A surface crowded with carboxylates is difficult to recognize, because each one that is buried gives up water and needs new partners. This site, on an FeS cluster biogenesis domain-containing protein from Clostridiaceae, presents Glu15, Glu17, Asp19, Glu51 and Glu61. 

Hmm—the residues are best read against the sequences, so both follow, numbered sequentially along each chain rather than by an antibody convention.

Target: MNITIEDKALSYAREKEGDFVVRTISAPGGCFSMDVREITVEFIKDFKVNEKIFNSYSYKEINVFIEKGLEIKDDEVLIYQKAKLPFIGERFGSKGVSVKYL

Starting antibody Fv: VH: EVQLVQSGAEVKKPGSSVKVSCKASGGTLRGYGFSWVRQAPGQGLEWMGGIKLILGTINYAQKFQGRVTITADESTSTAYMELSSLRSEDTAVYYCARAVRNSSYSPASWGQGTLVTVSS VL: NFMLTQPHSVSESPGKTVTISCTRSSGSIGDEAVYWYQQRPGSAPTTVIYRTFTRPSGVPDRFSGSIDSSSNSASLTISGLKTEDEADYYCQSSDSSRNVVVFGGGTKLTVL

Predicted complex (target, then binder):
């Protein structure tokens, strides 16, 4: 498994002293009675990882915790900083991680 | 506030082994990376190896590969370093150090040091 | 592994400013965080700079860290030198590709 963190996200993580958490959440699916699972990347200070739920990885001394059971393309994951939106703090995303559906 | 308390000084004969302990207070071992660093008399700091429990990794400096063993006991919050096949040039102060993060070996807090003297 | 090269010794008068360099032999100095340690005679080291630029609580603001990409080096700068600053200083970085730690050779600071 190769983990990479884009330079902007890496600099942010060093300065703010936290880690990245890649997990699924349920989000409104637009049809209002249907939720979809989506991948989120959160930056969290002092995340107390549950090792039954997450696999633990690192890149240059920054942890990347990835929820178990996700699909990983080519054993590679990139963490990156998303474009800013007004009145929203720093946002992050991932490449190479997707929800596995049956 | 963290304190790292190491075992006491030891005098060893060449060819024997030494095991130095490092008891950490103020947190779990899984919360931090740990390093072992030695300093021979009048010399600089030399990294020997470290352990990152949350990542399931142990790494050794090439110079000590095969002679050093780093372990930890989470129930007692104690890290250990054992150096085998001791030689007179292994006479040094041995430090444990705790990183600020469980993904790092870079020292942030240091133990008081353990003098190991290897003489016949 | 890369090496970190420091001057063997530096000296300066009280109240003046000193800079201790830490030059990386291969790869970019900016690729990994740089740490600085102070060691007074007979004592364990203490950390004076984390992650290249950051002072721990209790370290005076006259201590600062910097990077110079053109010389591929990091620096520890101590302004307003005091006699209590006389110590050995070590830089340190990681080689993440090999999962090891690299220390510089150390610099003896004399305050005359």
């Amino acid at each position: 498994m190769n983990i990479t963190i884009e330079d902007k996200a890496l600099s942010y993580a060093r300065e703010k002293e936290g880690d990245f958490v890649v997990r699924t959440i349920s989000a409104p699916g637009g049809c209002f009675s249907m939720d979809v699972r989506e991948i989120t990347v959160e930056f969290i200070k002092d995340f107390k990882v549950n090792e039954k739920i997450f696999n633990s990885y690192s890149y240059k001394e920054i942890n990347v915790f990835i929820e178990k059971g996700l699909e990983i393309k080519d054993d590679e994951v990139l963490i990156y900083q998303k474009a800013k939106l007004p009145f929203i703090g720093e946002r992050f995303g991932s490449k190479g991680v997707s929800v596995k559906y049956l | 506030e963290v304190q790292l308390v190491q075992s006491g000084a030891e005098v060893k004969k060449p060819g024997s082994s030494v095991k130095v302990s490092c008891k950490a207070s103020g947190g779990t071992l899984r919360g931090y990376g740990f390093s072992w660093v030695r300093q021979a008399p009048g010399q600089g700091l030399e990294w020997m190896g470290g352990i990152k429990l949350i990542l399931g990794t142990i790494n050794y400096a090439q110079k000590f590969q095969g002679r050093v063993t780093i372990t930890a006991d989470e129930s007692t919050s104690t890290a250990y370093m054992e150096l085998s096949s001791l030689r007179s040039e292994d006479t040094a102060v041995y430090y444990c150090a705790r990183a600020v993060r469980n993904s790092s070996y870079s020292p942030a807090s240091w133990g008081q040091g353990t003098l190991v003297t290897v003489s016949s | 592994n890369f090496m970190l090269t420091q001057p063997h010794s530096v000296s300066e008068s009280p109240g003046k400013t000193v800079t201790i360099s830490c030059t990386r032999s291969s790869g970019s100095i900016g690729d990994e965080a740089v740490y600085w340690y102070q060691q007074r005679p007979g004592s364990a080291p203490t950390t004076v700079i984390y992650r290249t630029f950051t002072r721990p609580s209790g370290v005076p603001d006259r201590f600062s860290g910097s990077i110079d990409s053109s010389s591929n080096s990091a620096s520890l700068t101590i302004s307003g030198l005091k006699t209590e600053d006389e110590a050995d200083y070590y830089c340190q970085s990681s080689d993440s590709s090999r999962n090891v730690v690299v220390f510089g050779g150390g610099t003896k600071l004399t305050v005359l």

Binder residues are marked heavy or light, and all others belong to the target. Initially, heavy Arg30 pairs with Glu51 and heavy Arg101 with Asp19, while hydroxyls from both antibody chains converge on Glu61. All structures are computational predictions, and each outcome comes from scoring the modelled interface, not from measurement. Every trial is compared with the incumbent, the best design so far.

## Trial 1: heavy S104R

Heavy S104R is predicted to be severely damaging. The CDR-H3 serine lies against Glu61 and hydrogen-bonds to it, whereas the arginine variant has no reliable modelled placement. Its charge is complementary, so its bulk is the likelier problem.

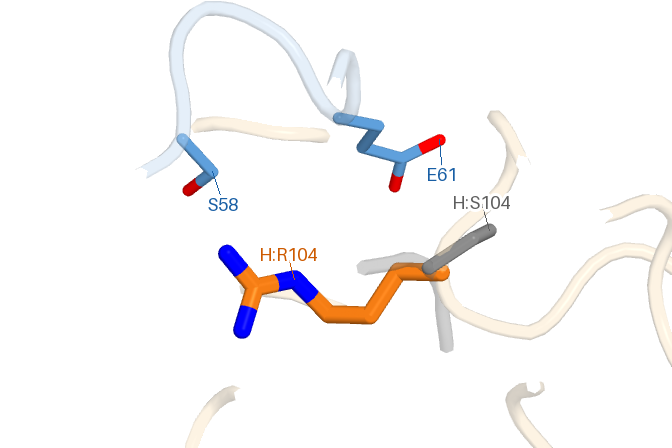
Heavy S104R near target Ser58 and Glu61, with the old side chain gray, the new one orange and target residues blue. Each close-up shows one of several predicted models, with close polar atoms joined by dashes; the text follows the consensus of the predictions, so the two can differ.

## Trial 2: heavy R30S

With heavy R30S, the design is inferior by the score. The CDR-H1 arginine rests against Glu51 in a salt bridge. The variant's geometry is uncertain, but a short, neutral serine cannot reproduce that pairing.

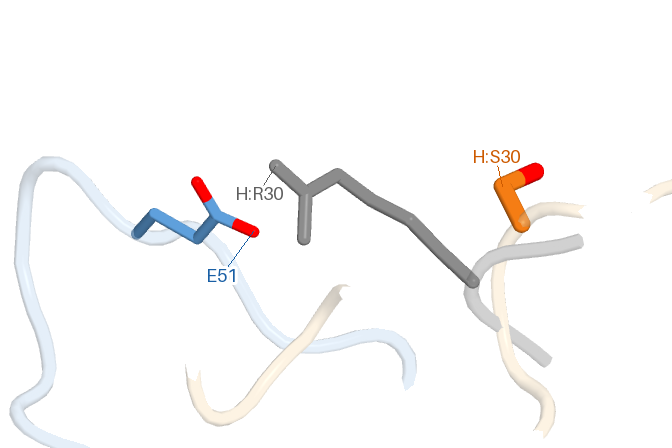
Heavy R30S beside target Glu51.

## Trial 3: light T54K

Light T54K is predicted to be advantageous and enters the incumbent. The CDR-L2 threonine has no persistent target contact. Lysine lies along Glu15 and Glu17, forms salt bridges with both and hydrogen-bonds to the Glu15 backbone, so its reach and charge probably explain the gain. Meanwhile, light Tyr35 settles against Glu61, and light Ser94 loses its hydrogen bond there.

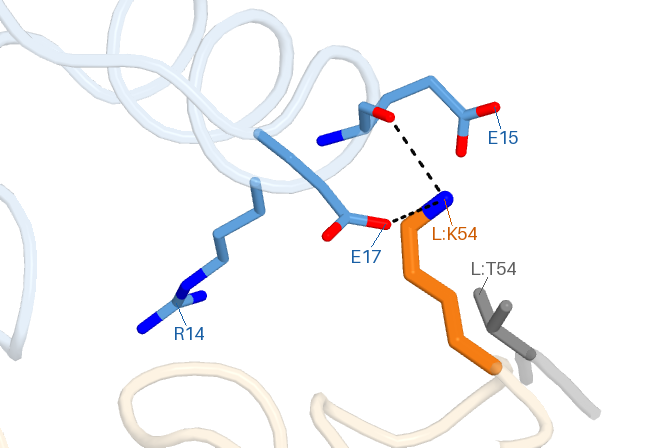
Light T54K with target Arg14, Glu15 and Glu17.

## Trial 4: heavy R30S

In the new incumbent, heavy R30S is far inferior by the score. It removes the salt bridge to Glu51, and the complex cannot be modelled with confidence. The added light-chain lysine apparently cannot compensate for a charge lost elsewhere.

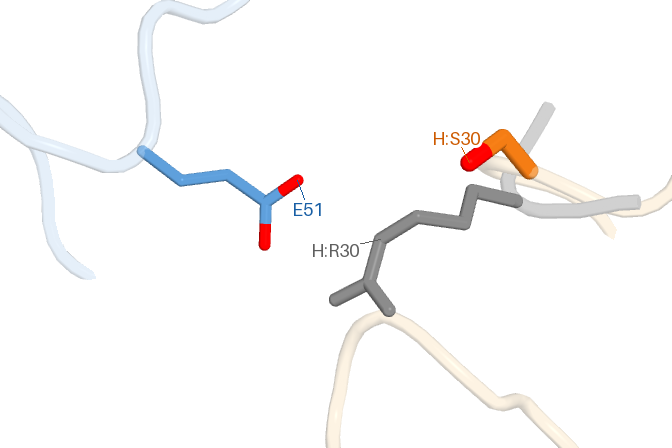
Heavy R30S near target Glu51, with the variant overlaid on the earlier design's pose.

## Trial 5: heavy S103N

The prediction for heavy S103N is severe damage. This CDR-H3 serine fits against Glu61 and hydrogen-bonds to its backbone. Asparagine is also polar, but its larger amide may not suit the spacing, a point the uncertain model cannot settle.

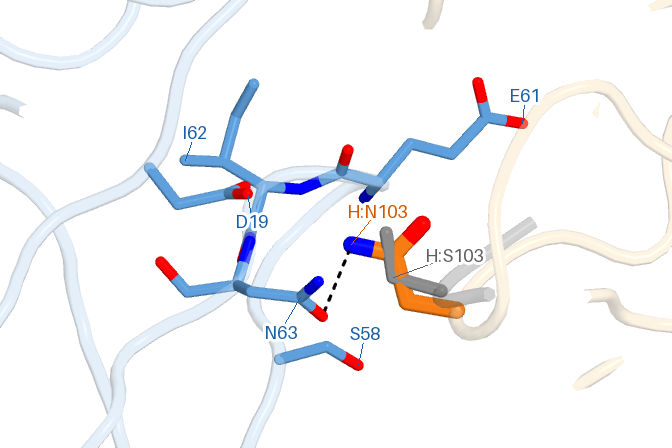
Heavy S103N among target Asp19, Ser58, Glu61, Ile62 and Asn63.

## Trial 6: light Y50N

Light Y50N scores as inferior. In the incumbent, this framework tyrosine packs against Glu17 and hydrogen-bonds to it, while asparagine makes no lasting contact. Light Lys54 also loses its Glu15 salt bridge and Glu17 packing, suggesting that the ring helps organize the patch.

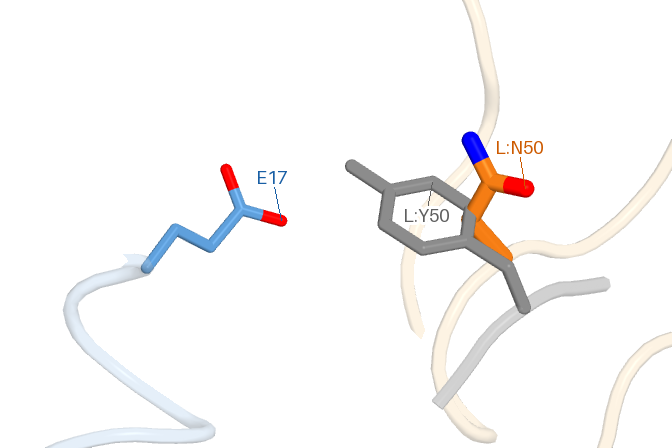
Light Y50N beside target Glu17.

## Trial 7: light E32D

Light E32D is predicted to be tolerated, with essentially no change, and is not retained. The CDR-L1 glutamate packs against Lys60, whereas the shorter aspartate only grazes Lys60 and Arg14. Other changes may offset one another: heavy Arg101 and light Ser94 gain hydrogen bonds, while light Asp31 loses its backbone bond to Arg14 and light Tyr35 its packing against Glu61.

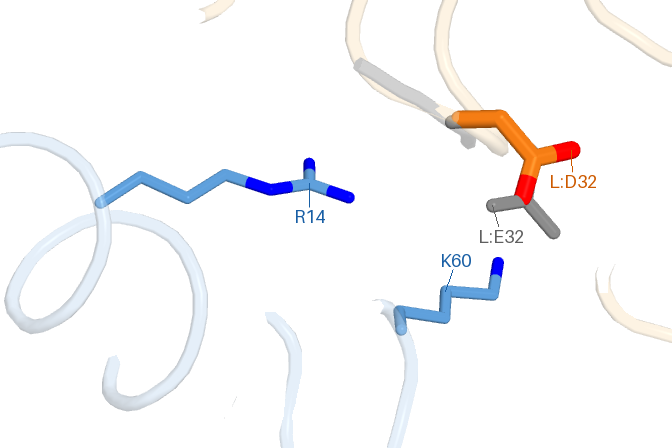
Light E32D with target Arg14 and Lys60.

## Trial 8: heavy L55K

Heavy L55K gives a greatly inferior score. The CDR-H2 leucine covers Ser56 and Tyr57 on a target strand, and no dependable arrangement emerges with lysine. Burying a charge at this packing contact is probably costly.

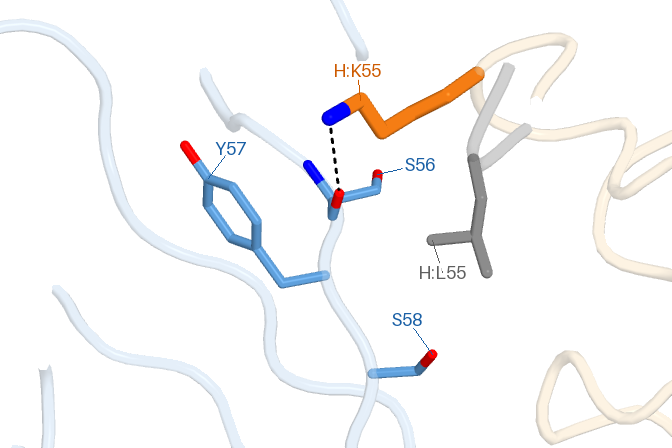
Heavy L55K against target Ser56, Tyr57 and Ser58.

## Trial 9: heavy S103R

Heavy S103R is expected to be highly damaging. It gives up the serine that bonds to the Glu61 backbone and leaves the binding geometry unresolved. Any attraction to nearby acids seems outweighed by the space arginine needs.

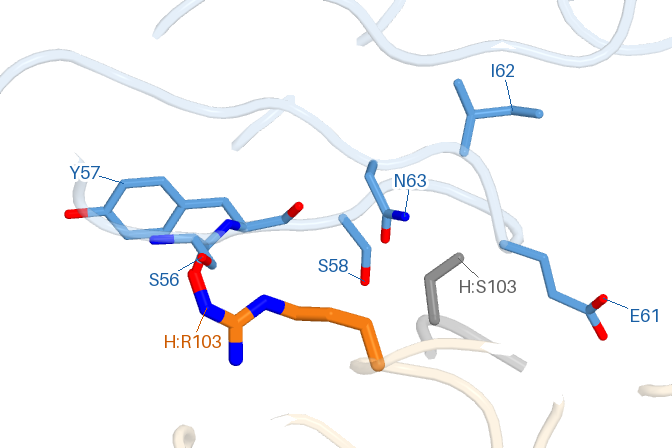
Heavy S103R near target Ser56 to Ser58 and Glu61 to Asn63.

## Trial 10: heavy I54L

Heavy I54L is superior by the score and is carried forward. In CDR-H2, leucine keeps isoleucine's packing against Val49 and Glu51 and also reaches Phe65. The side chains are isomers, so the benefit plausibly comes from shape, with the branch moved farther from the backbone.

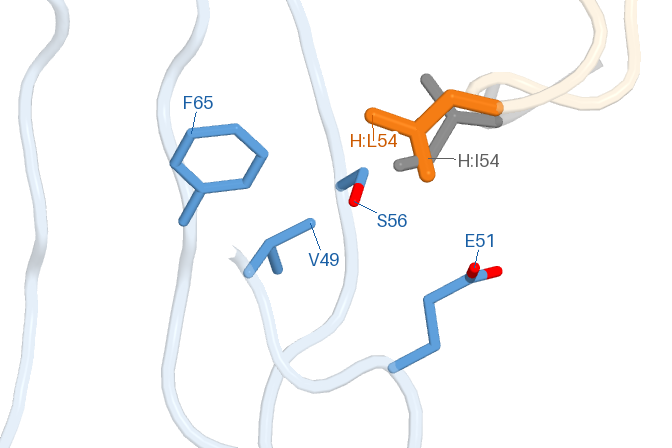
Heavy I54L with target Val49, Glu51, Ser56 and Phe65.

## Trial 11: light A33L

Light A33L joins the incumbent with a predicted advantage. The CDR-L1 alanine merely brushes Arg14 and Glu61, whereas leucine packs against both, although light Glu32 loses its packing against Lys60. Charged residues have hydrocarbon stems, which may give leucine a suitable surface.

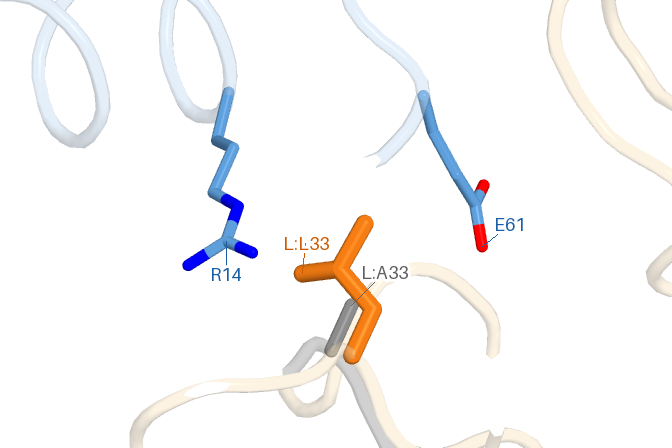
Light A33L with target Arg14 and Glu61.

## Trial 12: heavy S103H

Heavy S103H is predicted to be damaging. Histidine rests against Asn63, abandoning serine's packing and backbone hydrogen bond at Glu61. Light Glu32 also comes close to the like-charged Glu61. New packing between heavy Leu54 and Ser56 appears insufficient to repay these costs.

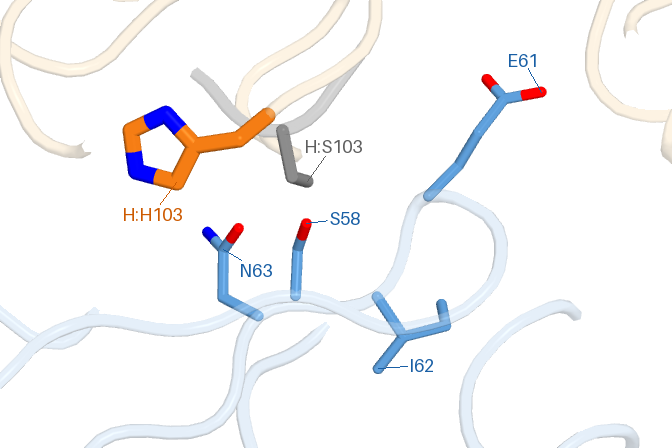
Heavy S103H among target Ser58, Glu61, Ile62 and Asn63.

## Trial 13: light G30A

Light G30A is neutral by the score, and the incumbent stands. Glycine and alanine both only skim Arg14, so the added methyl group seems to find little to engage.

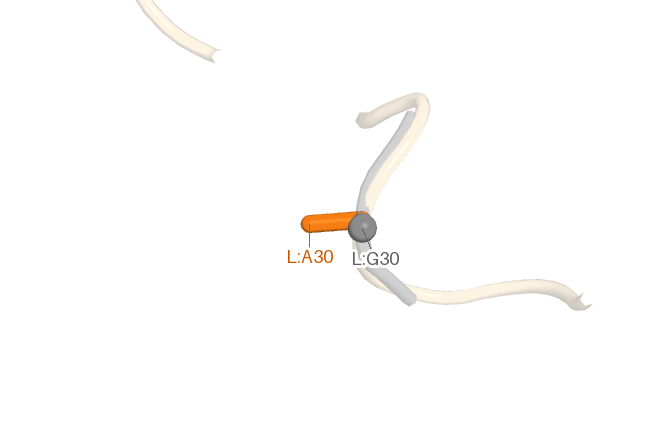
Light G30A, with no target residue near enough to be drawn.

## Trial 14: heavy S103K

By the score, heavy S103K is far inferior. The serine's fit at Glu61 is lost, with no trustworthy model to replace it. Even a flexible side chain appears too large here, consistent with the asparagine, arginine and histidine results.

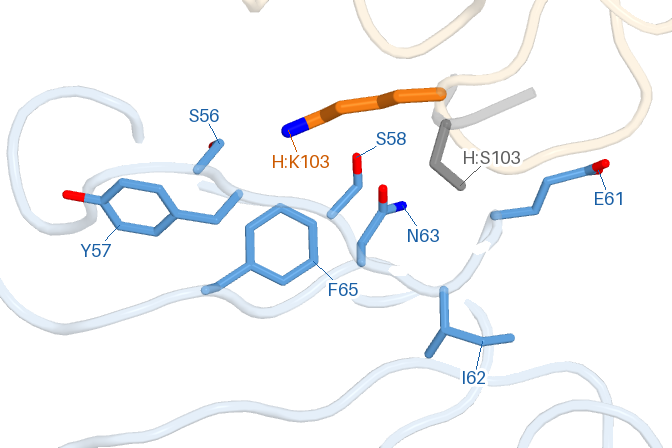
Heavy S103K with target residues including Ser58, Glu61, Asn63 and Phe65.

## Trial 15: heavy R101Y

Severe damage is predicted for heavy R101Y. The CDR-H3 arginine forms a salt bridge with Asp19. Tyrosine can donate a hydrogen bond but lacks the charge, a likely cause, although the variant's placement is unclear.

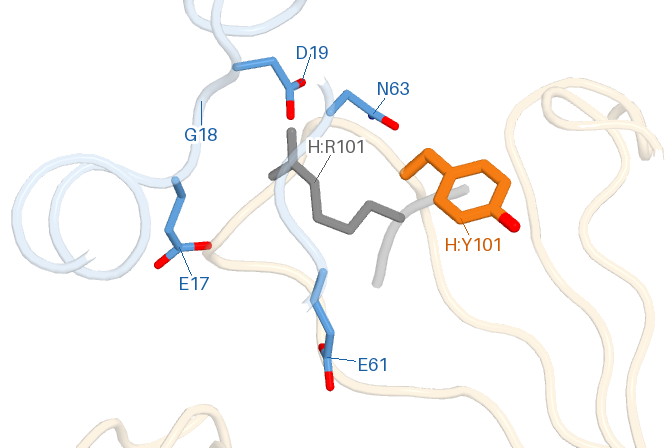
Heavy R101Y superimposed on the earlier design's pose, near target Glu17, Gly18, Asp19, Glu61 and Asn63.

## Trial 16: heavy R101I

Heavy R101I also scores as greatly inferior. Isoleucine offers Asp19 neither charge nor a side-chain donor, and the predicted complex is unreliable. Together with tyrosine, it points to the importance of the ion pair.

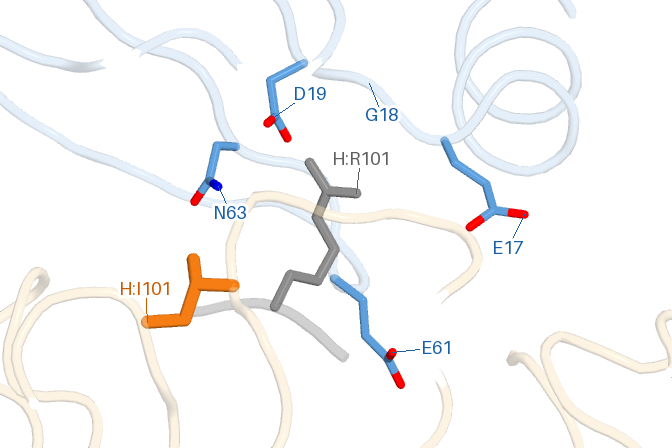
Heavy R101I laid onto the earlier design's pose, near target Glu17, Gly18, Asp19, Glu61 and Asn63.

## Trial 17: heavy R30S

In the current incumbent, heavy R30S is again predicted to be damaging. Serine holds no stable target contact where arginine bridges to Glu51. The penalty varies in size between backgrounds, but its recurrence supports a role for that salt bridge.

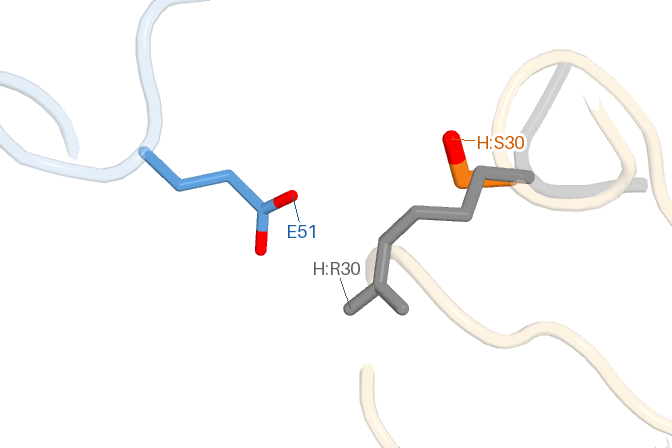
Heavy R30S next to target Glu51.

## What the target favors

The best design combines light T54K + heavy I54L + light A33L. It is far superior to the start by the score, and its interface is predicted with confidence.

Final design: VH: EVQLVQSGAEVKKPGSSVKVSCKASGGTLRGYGFSWVRQAPGQGLEWMGGIKLLLGTINYAQKFQGRVTITADESTSTAYMELSSLRSEDTAVYYCARAVRNSSYSPASWGQGTLVTVSS VL: NFMLTQPHSVSESPGKTVTISCTRSSGSIGDELVYWYQQRPGSAPTTVIYRTFKRPSGVPDRFSGSIDSSSNSASLTISGLKTEDEADYYCQSSDSSRNVVVFGGGTKLTVL

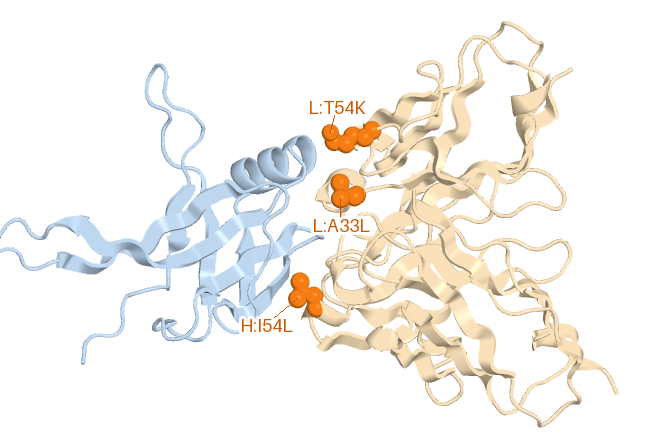
The whole final complex, with the target pale blue, the binder pale orange and side chains that differ from the start as orange spheres.

The predictions favor long, positive side chains at particular acids: heavy Arg30 at Glu51, heavy Arg101 at Asp19, and light Lys54 at Glu15 and Glu17, supported by light Tyr50. Around Glu61 they favor small hydroxyl residues at heavy 103 and 104. Heavy Ser106 and light Tyr35 also hydrogen-bond to Glu61, and heavy Asn102 to Asn63, though these positions are untested. Leucine suits the packing sites, with heavy 54 against Val49, Glu51 and Phe65, heavy 55 along Ser56 to Ser58, and light 33 against Arg14 and Glu61.

Conservative substitutions at light 30 and 32 appear tolerated. The predictions disfavor removing the salt-bridging arginines, shortening light Tyr50, enlarging heavy Ser103 or Ser104, and placing lysine at heavy 55. Even on this acidic surface, positive charge is expected to help only where it has both room and a partner within reach.